The target is the Group 4 capsule protein B homolog from Thalassovita.

Target sequence: MIRGLSLVFCAAIGLAGCGTLYETGSATGESNDGFANRLLGRGKDAGPQQVDVQKILTETTGPLAILSQEQTQVTILLRKIAQNGGHSTYVSDDGQSLSFRRGIITATRGGGNDLMATEMESSVALISSKREGKSNRRMHYLNGEGERFSLSFDCEVLRGKREPFVSGLISTTTQLMVEQCRSDQYEFANTYLISSDGQVLGSRQWINPQVGSVVFQMIRR

Starting binder sequence: NKEVKKIRKEFKKIMKQFFAIKDEILKFLLENPGSEEGLQALADIEKAMRDLQKIPFEFEQKYPGQ

Co-folded model of the target and the binder:
């Protein structure tokens, strides 16, 4: 990747990613109209989306997140069910799960076309420490006959601007990190909004060409 | 299978051309930041690449090989 071209690409990805995440609000009085409308597939000023988020926050306890599939706008609520060091697992009511390492998706289950496992230690190291550099990934999948296949990527991690993050009960400043990955047949870019204490509060992460990218956004820590 | 390997090789060639086009658009934007034509071209090429990437992924699902 050419450094000057990466800066332009990083800025473009950052603006699009920040715009998507910025349109979300919080229960503290910030507007939820943009995020809620995209998540629920409704117009910007539709009131029921705001009530649904507030109802969920009122009726439940513990860490909560919203996951949306970028291509379909399908949105699900996730609850954290496990934390072991830097590894965490979130599940939905319909049995989908996501596994994370320091906020980076390692695996999905139950959504179809799942990411089975990911080797990404160099990306985790750079992103979690908010450092720029080169990294690599190997991502594993199963086909319909249960046979494993893998995709390998060369990546560059770039540091963007600090950005406000307002989502559900959360209102704080985050550091944007961008992970741009390319192979001979595929490319993607991921974005991560990382709090001062190192938690990924929001992200846009690619799963595979069929699923596309998913947007993870915490609403309660 | 020779036919599957040939098809995979063609996908690599196609994607390489799209990478080159995207890199040229990014070079243009570096020299012309904020160009609406450049930003639209970037959005168009990125959408096309996302759609095209589904094809080789489907081949890996049907004809696994590395």
């Amino acid at each position: 990747m050419i450094r000057g071209l990466s800066l332009v690409f990083c800025a473009a990805i950052g603006l699009a990613g920040c715009g998507t995440l910025y349109e979300t609000g919080s229960a503290t009085g910030e507007s939820n109209d943009g995020f809620a409308n995209r998540l629920l597939g409704r117009g910007k000023d539709a009131g029921p989306q705001q009530v649904d988020v507030q109802k969920i926050l009122t009726e439940t306890t513990g860490p909560l997140a919203i996951l949306s599939q970028e291509q379909t706008q399908v949105t699900i609520l996730l609850r954290k069910i496990a934390q072991n060091g830097g590894h965490s697992t979130y599940v939905s009511d319909d049995g989908q799960s996501l596994s994370f390492r320091r906020g980076i998706i390692t695996a999905t289950r139950g959504g179809g076309n799942d990411l089975m496992a990911t080797e990404m230690e160099s990306s985790v190291a750079l992103i979690s420490s908010k450092r720029e550099g080169k990294s690599n990934r190997r991502m594993h999948y199963l086909n319909g006959e249960g046979e494993r296949f893998s995709l390998s990527f060369d990546c560059e991690v770039l540091r963007g601007k600090r950005e406000p993050f307002v989502s559900g009960l959360i209102s704080t400043t985050t550091q944007l990190m961008v992970e741009q990955c390319r192979s001979d047949q595929y490319e993607f870019a991921n974005t991560y909004l990382i709090s001062s204490d190192g938690q990924v509060l929001g992200s846009r992460q690619w799963i595979n060409p069929q699923v596309g990218s998913v947007v993870f956004q915490m609403i309660r820590r | 299978n020779k036919e599957v390997k040939k098809i995979r090789k063609e996908f690599k060639k196609i994607m390489k051309q799209f990478f080159a086009i995207k890199d040229e658009i990014l070079k243009f934007l570096l020299e012309n930041p904020g160009s609406e034509e450049g930003l639209q071209a970037l959005a168009d090429i990125e959408k096309a690449m996302r759609d095209l990437q589904k094809i080789p992924f489907e081949f890996e699902q049907k004809y696994p090989g590395q």

All structures and outcomes below are computed predictions, plausible but untested by experiment.

## Step 1: F57V

The binder's Phe57, in helix 2, sits among target residues Tyr141, Phe149, Leu151, Tyr186, Asn208, Pro209 and Gln210. The F57V variant is predicted to be a far worse binder than the starting design, which remains the running best. No reliable binding arrangement emerges. Valine is probably too small to fill this partly aromatic site.

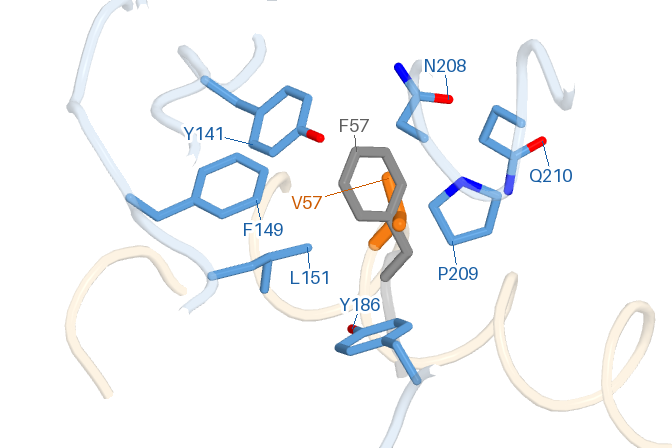
F57V overlaid on the earlier pose near Tyr141, Phe149, Tyr186 and Pro209, with the old side chain gray, the new one orange and target residues blue. Each close-up shows one of several predicted models, with close polar atoms joined by dashes; the text follows the consensus of the predictions, so the two can differ.

## Step 2: M15Q

Met15, in binder helix 1, rests against the target's Gln185. The predicted summary for M15Q: a setback, so it is dropped. Glutamine keeps the contact and hydrogen-bonds to the Gln185 backbone, but the binder shifts. The new bond may not repay the loss of methionine's nonpolar surface.

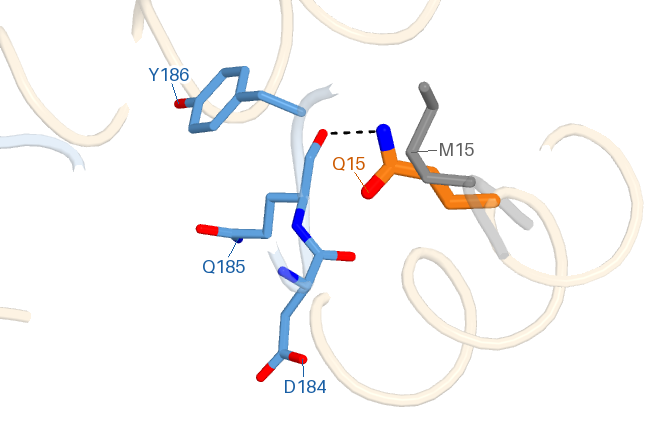
M15Q near target Asp184, Gln185 and Tyr186, with the old binder overlaid on the new pose.

## Step 3: E46D

Glu46, in binder helix 2, only grazes the target's Phe9. The E46D variant is expected to bind better and becomes the running best. Asp46 lies near the target's Glu187, where like charges should repel, so the contacts do not explain the gain.

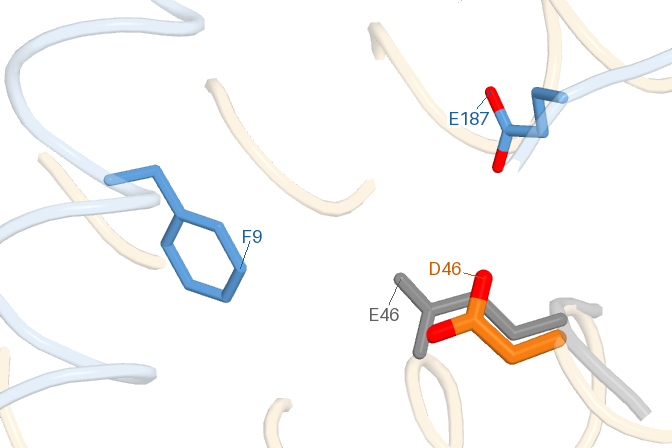
E46D with target Phe9 and Glu187.

## Step 4: K54I

In the running best, Lys54 of helix 2 leans on the target's Pro209. The K54I variant is modelled to be about as good a binder and is not adopted. Isoleucine keeps that contact, suggesting that the positive charge is dispensable. Binder Gln53 and Gln61 gain hydrogen bonds to the target while Glu58 loses one.

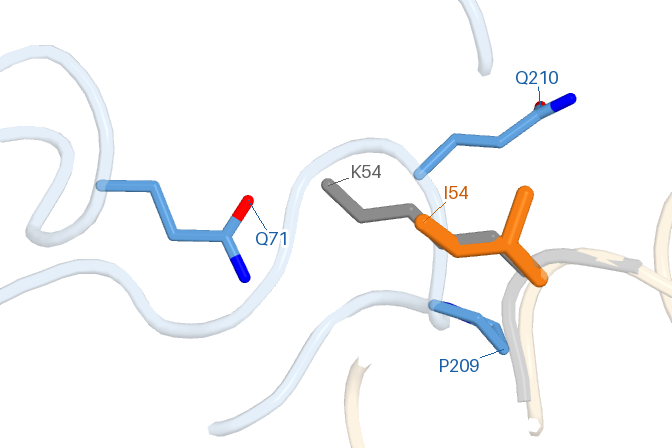
K54I with target Gln71, Pro209 and Gln210.

## Step 5: P56Q

Pro56, within binder helix 2, touches the target's Tyr186. The computed summary for P56Q: an improvement, carried forward alongside E46D. Gln56 still meets Tyr186 and also reaches Gln185, hydrogen-bonding to its backbone. Binder Gln53 gains a bond to the target's Glu187 backbone, and Lys54 a backbone bond with target Gln210. These bonds probably help, as may removing proline, which cannot donate a helical hydrogen bond.

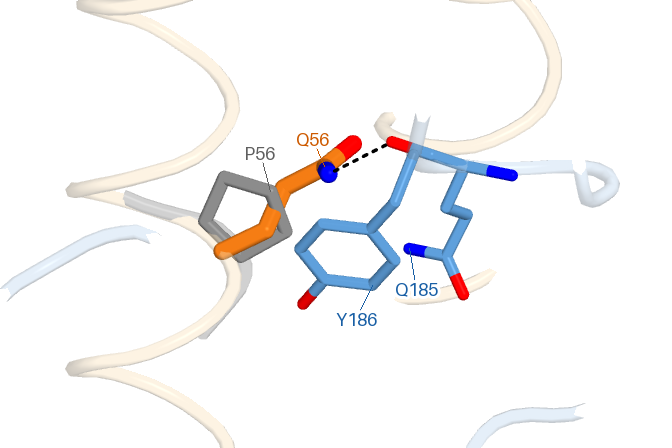
P56Q with target Gln185 and Tyr186.

## Step 6: F19M

Phe19, in binder helix 1, lies against the target's Arg182 and Glu187. The F19M variant is predicted to bind far worse and is discarded. Methionine touches only Arg182, and Glu187 also loses its packing with binder Lys22 and its bond with binder Gln53. A broad, rigid ring seems to support this cluster better than a flexible chain.

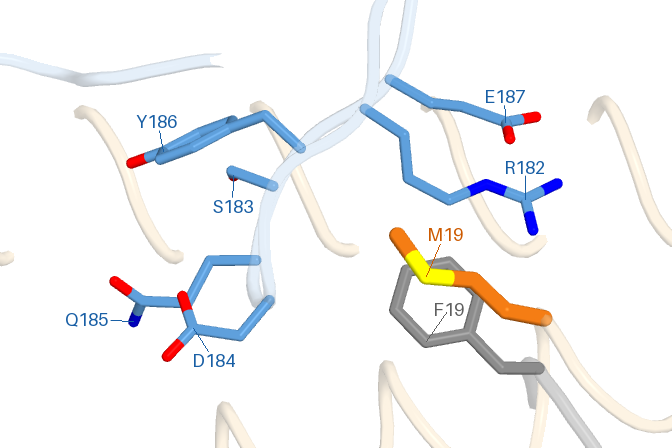
F19M beside the target stretch from Arg182 to Glu187.

## Step 7: D23W

Asp23, in binder helix 1, forms a salt bridge with the target's Arg182. The D23W variant is modelled as a far worse binder than the running best, which stands. Tryptophan finds no lasting partner, the binder shifts, and the salt bridge from binder Lys12 to target Asp184 also breaks. Lost charge pairing and added bulk may both contribute.

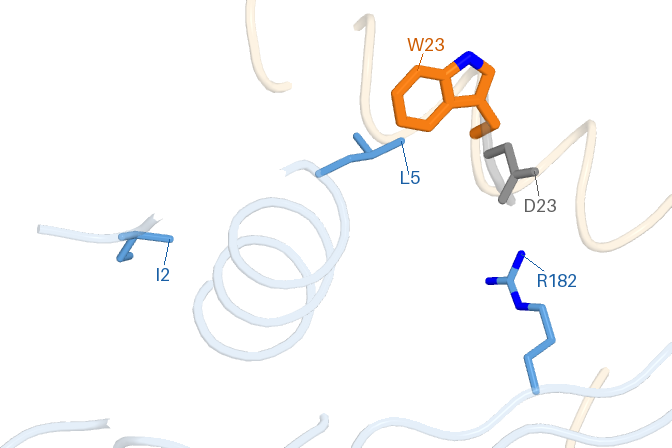
D23W with target Ile2, Leu5 and Arg182.

## Step 8: K22F

Lys22, in binder helix 1, lies along the target's Glu187 and forms a salt bridge with it. The predicted summary for K22F: a large setback, not retained. The binder docks differently, with Phe22 against target Thr191 and Arg204. A neutral ring cannot replace the charge pair, which likely helps position the helix.

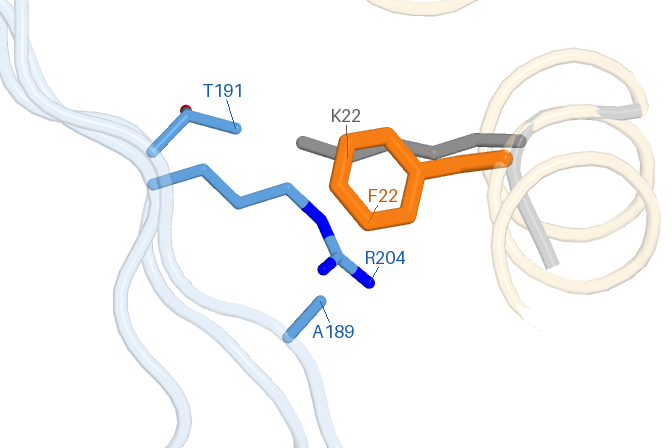
K22F near target Ala189, Thr191 and Arg204, with the old binder overlaid on the new pose.

## Step 9: F19I

This substitution returns to the binder's Phe19, which contacts target Arg182 and Glu187. The F19I variant is expected to bind far worse and is set aside. The model cannot place it with confidence. Isoleucine and methionine are both hydrophobic, so the site apparently needs the ring's size or flatness too.

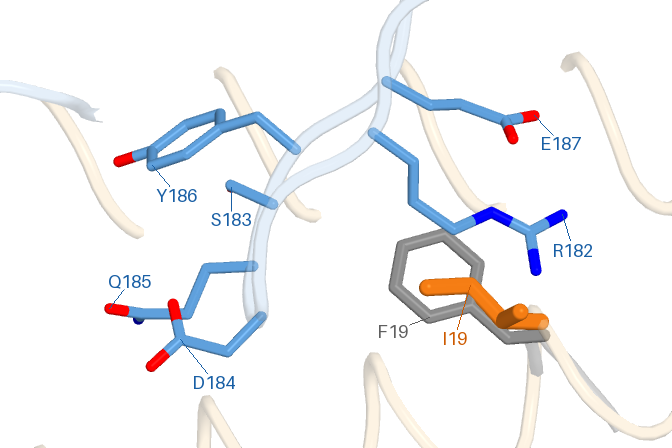
F19I overlaid on the earlier pose, beside target residues Arg182 to Glu187.

## Step 10: Q61V

Gln61, late in binder helix 2, hydrogen-bonds to the target's Asn113 and touches Phe149. The Q61V variant is predicted to be about as good a binder as the running best, so glutamine stays. Valine contacts target Asn143 and Phe149, and its backbone bonds with that of Gly144. These contacts may offset the lost bonds, including that from binder Glu58 to target Gln210.

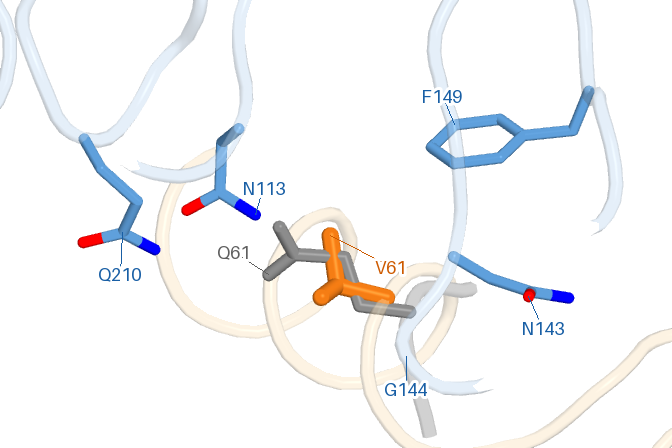
Q61V with target Asn113, Asn143, Gly144 and Phe149.

## Step 11: Q53L

Gln53, in binder helix 2, nestles against the target's Tyr186 and Pro209 and hydrogen-bonds to the Glu187 backbone. The computed summary for Q53L: a major setback, and it is dropped. The variant has no dependable placement. Leucine is similar in size but cannot make that bond, suggesting that the amide matters.

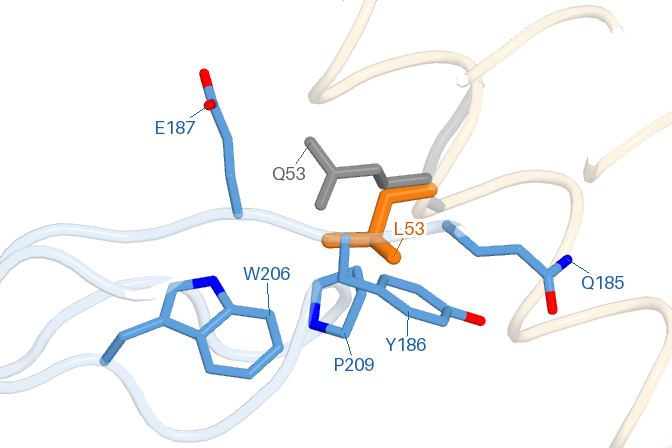
Q53L overlaid on the earlier pose near target Tyr186, Glu187 and Pro209.

## Step 12: Q53Y

Here tyrosine replaces the same binder glutamine, the neighbor of target Tyr186, Glu187 and Pro209. The Q53Y variant is predicted to bind far worse and is not kept. Again, no trustworthy complex results. Tyrosine can hydrogen-bond, but its bulky ring probably cannot put the hydroxyl where glutamine puts its amide.

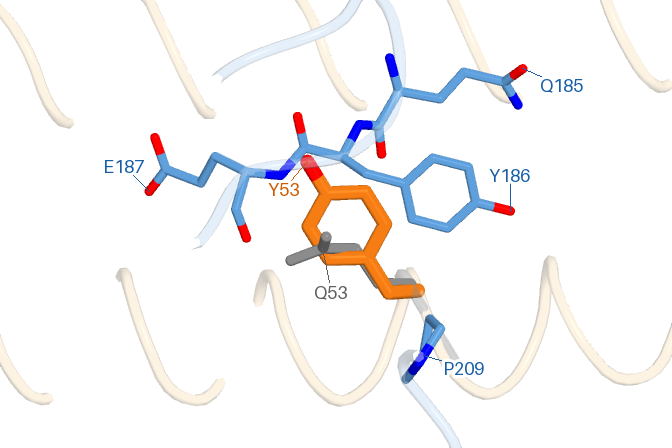
Q53Y overlaid on the earlier pose near target Gln185, Tyr186, Glu187 and Pro209.

## Step 13: F57L

The binder's Phe57 remains surrounded by target Tyr141, Phe149, Tyr186 and Asn208 to Gln210. The F57L variant is expected to be a far worse binder, leaving the running best unchanged. Its position on the target is unresolved. Though larger than valine, leucine presumably also lacks the reach and flat face needed among these rings.

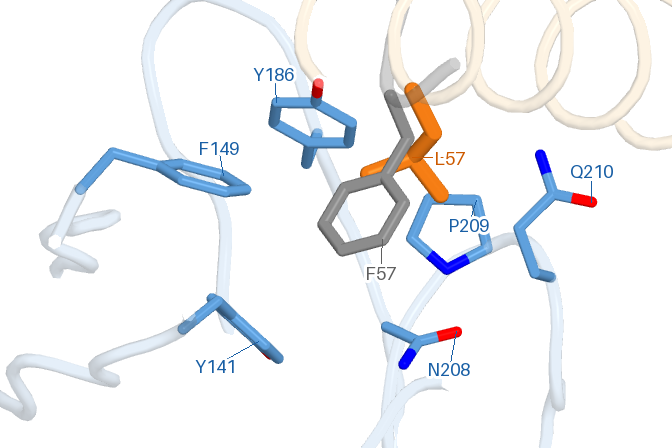
F57L overlaid on the earlier pose near target Tyr141, Phe149, Tyr186 and Pro209.

## Step 14: E60A

Glu60, in binder helix 2, rests on the target's Phe149. The predicted summary for E60A: an improvement, and the new running best. Alanine keeps that contact, while binder Leu26 and Leu30 pick up target Phe9 and Gly4, and Gln56 gains a backbone bond with target Tyr186. A small, helix-favoring side chain may suit the nonpolar ring better than a carboxylate does.

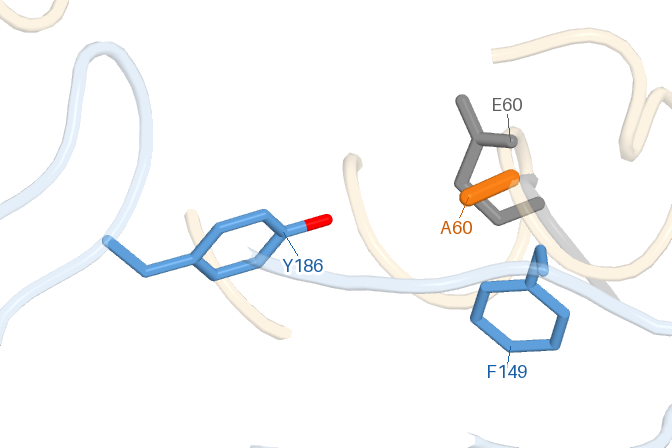
E60A with target Phe149 and Tyr186.

## Step 15: M15F

Met15 of binder helix 1 still contacts the target's Gln185. The F-for-M exchange, M15F, is modelled to bind far worse and is discarded. The ring touches target residues Asp184 to Glu187, but binder Asp23 loses its salt bridge to target Arg182, and Lys22 and Leu30 lose packing contacts. The extra bulk probably disturbs how the helix sits.

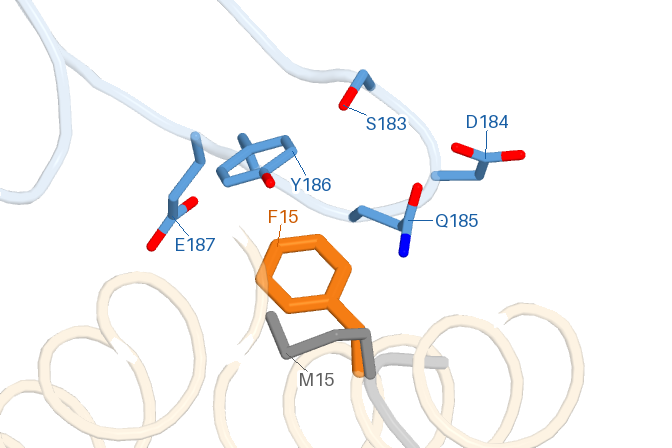
M15F beside target residues Ser183 to Glu187.

## The resulting design

The best design overall combines E46D, P56Q and E60A. It is predicted to bind far better than the starting design, with a confidently modelled interface.

Final binder sequence: NKEVKKIRKEFKKIMKQFFAIKDEILKFLLENPGSEEGLQALADIDKAMRDLQKIQFEFAQKYPGQ

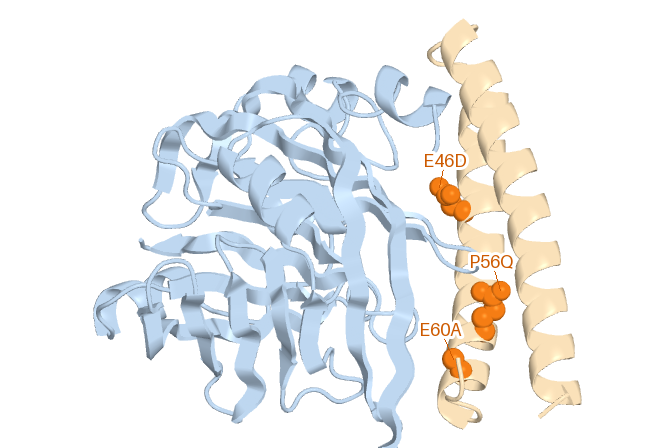
The final complex, with the target pale blue, the binder pale orange and side chains that differ from the start as orange spheres.

The predictions favor phenylalanine at two binder positions: 57, among the target's Tyr141, Phe149, Tyr186 and Pro209, and 19, against its Arg182 and Glu187. Smaller aliphatic replacements fare poorly at both. They also favor complementary charges on helix 1, with Lys22 facing target Glu187 and Asp23 facing target Arg182.

Along the target's Gln185 to Glu187 stretch, the preferred side chains are glutamines at binder positions 53 and 56, which bond to its backbone, and a slim, nonpolar methionine at 15. Alanine is favored over glutamate at binder position 60, and aspartate over glutamate at 46, the latter for unclear reasons. Positions 54 and 61 tolerate the hydrophobic replacements tried.

The modelled results argue against proline at 56, leucine at 53, and new aromatic rings at 15, 22, 23 or 53. An added contact is of little use if it unsettles those around it.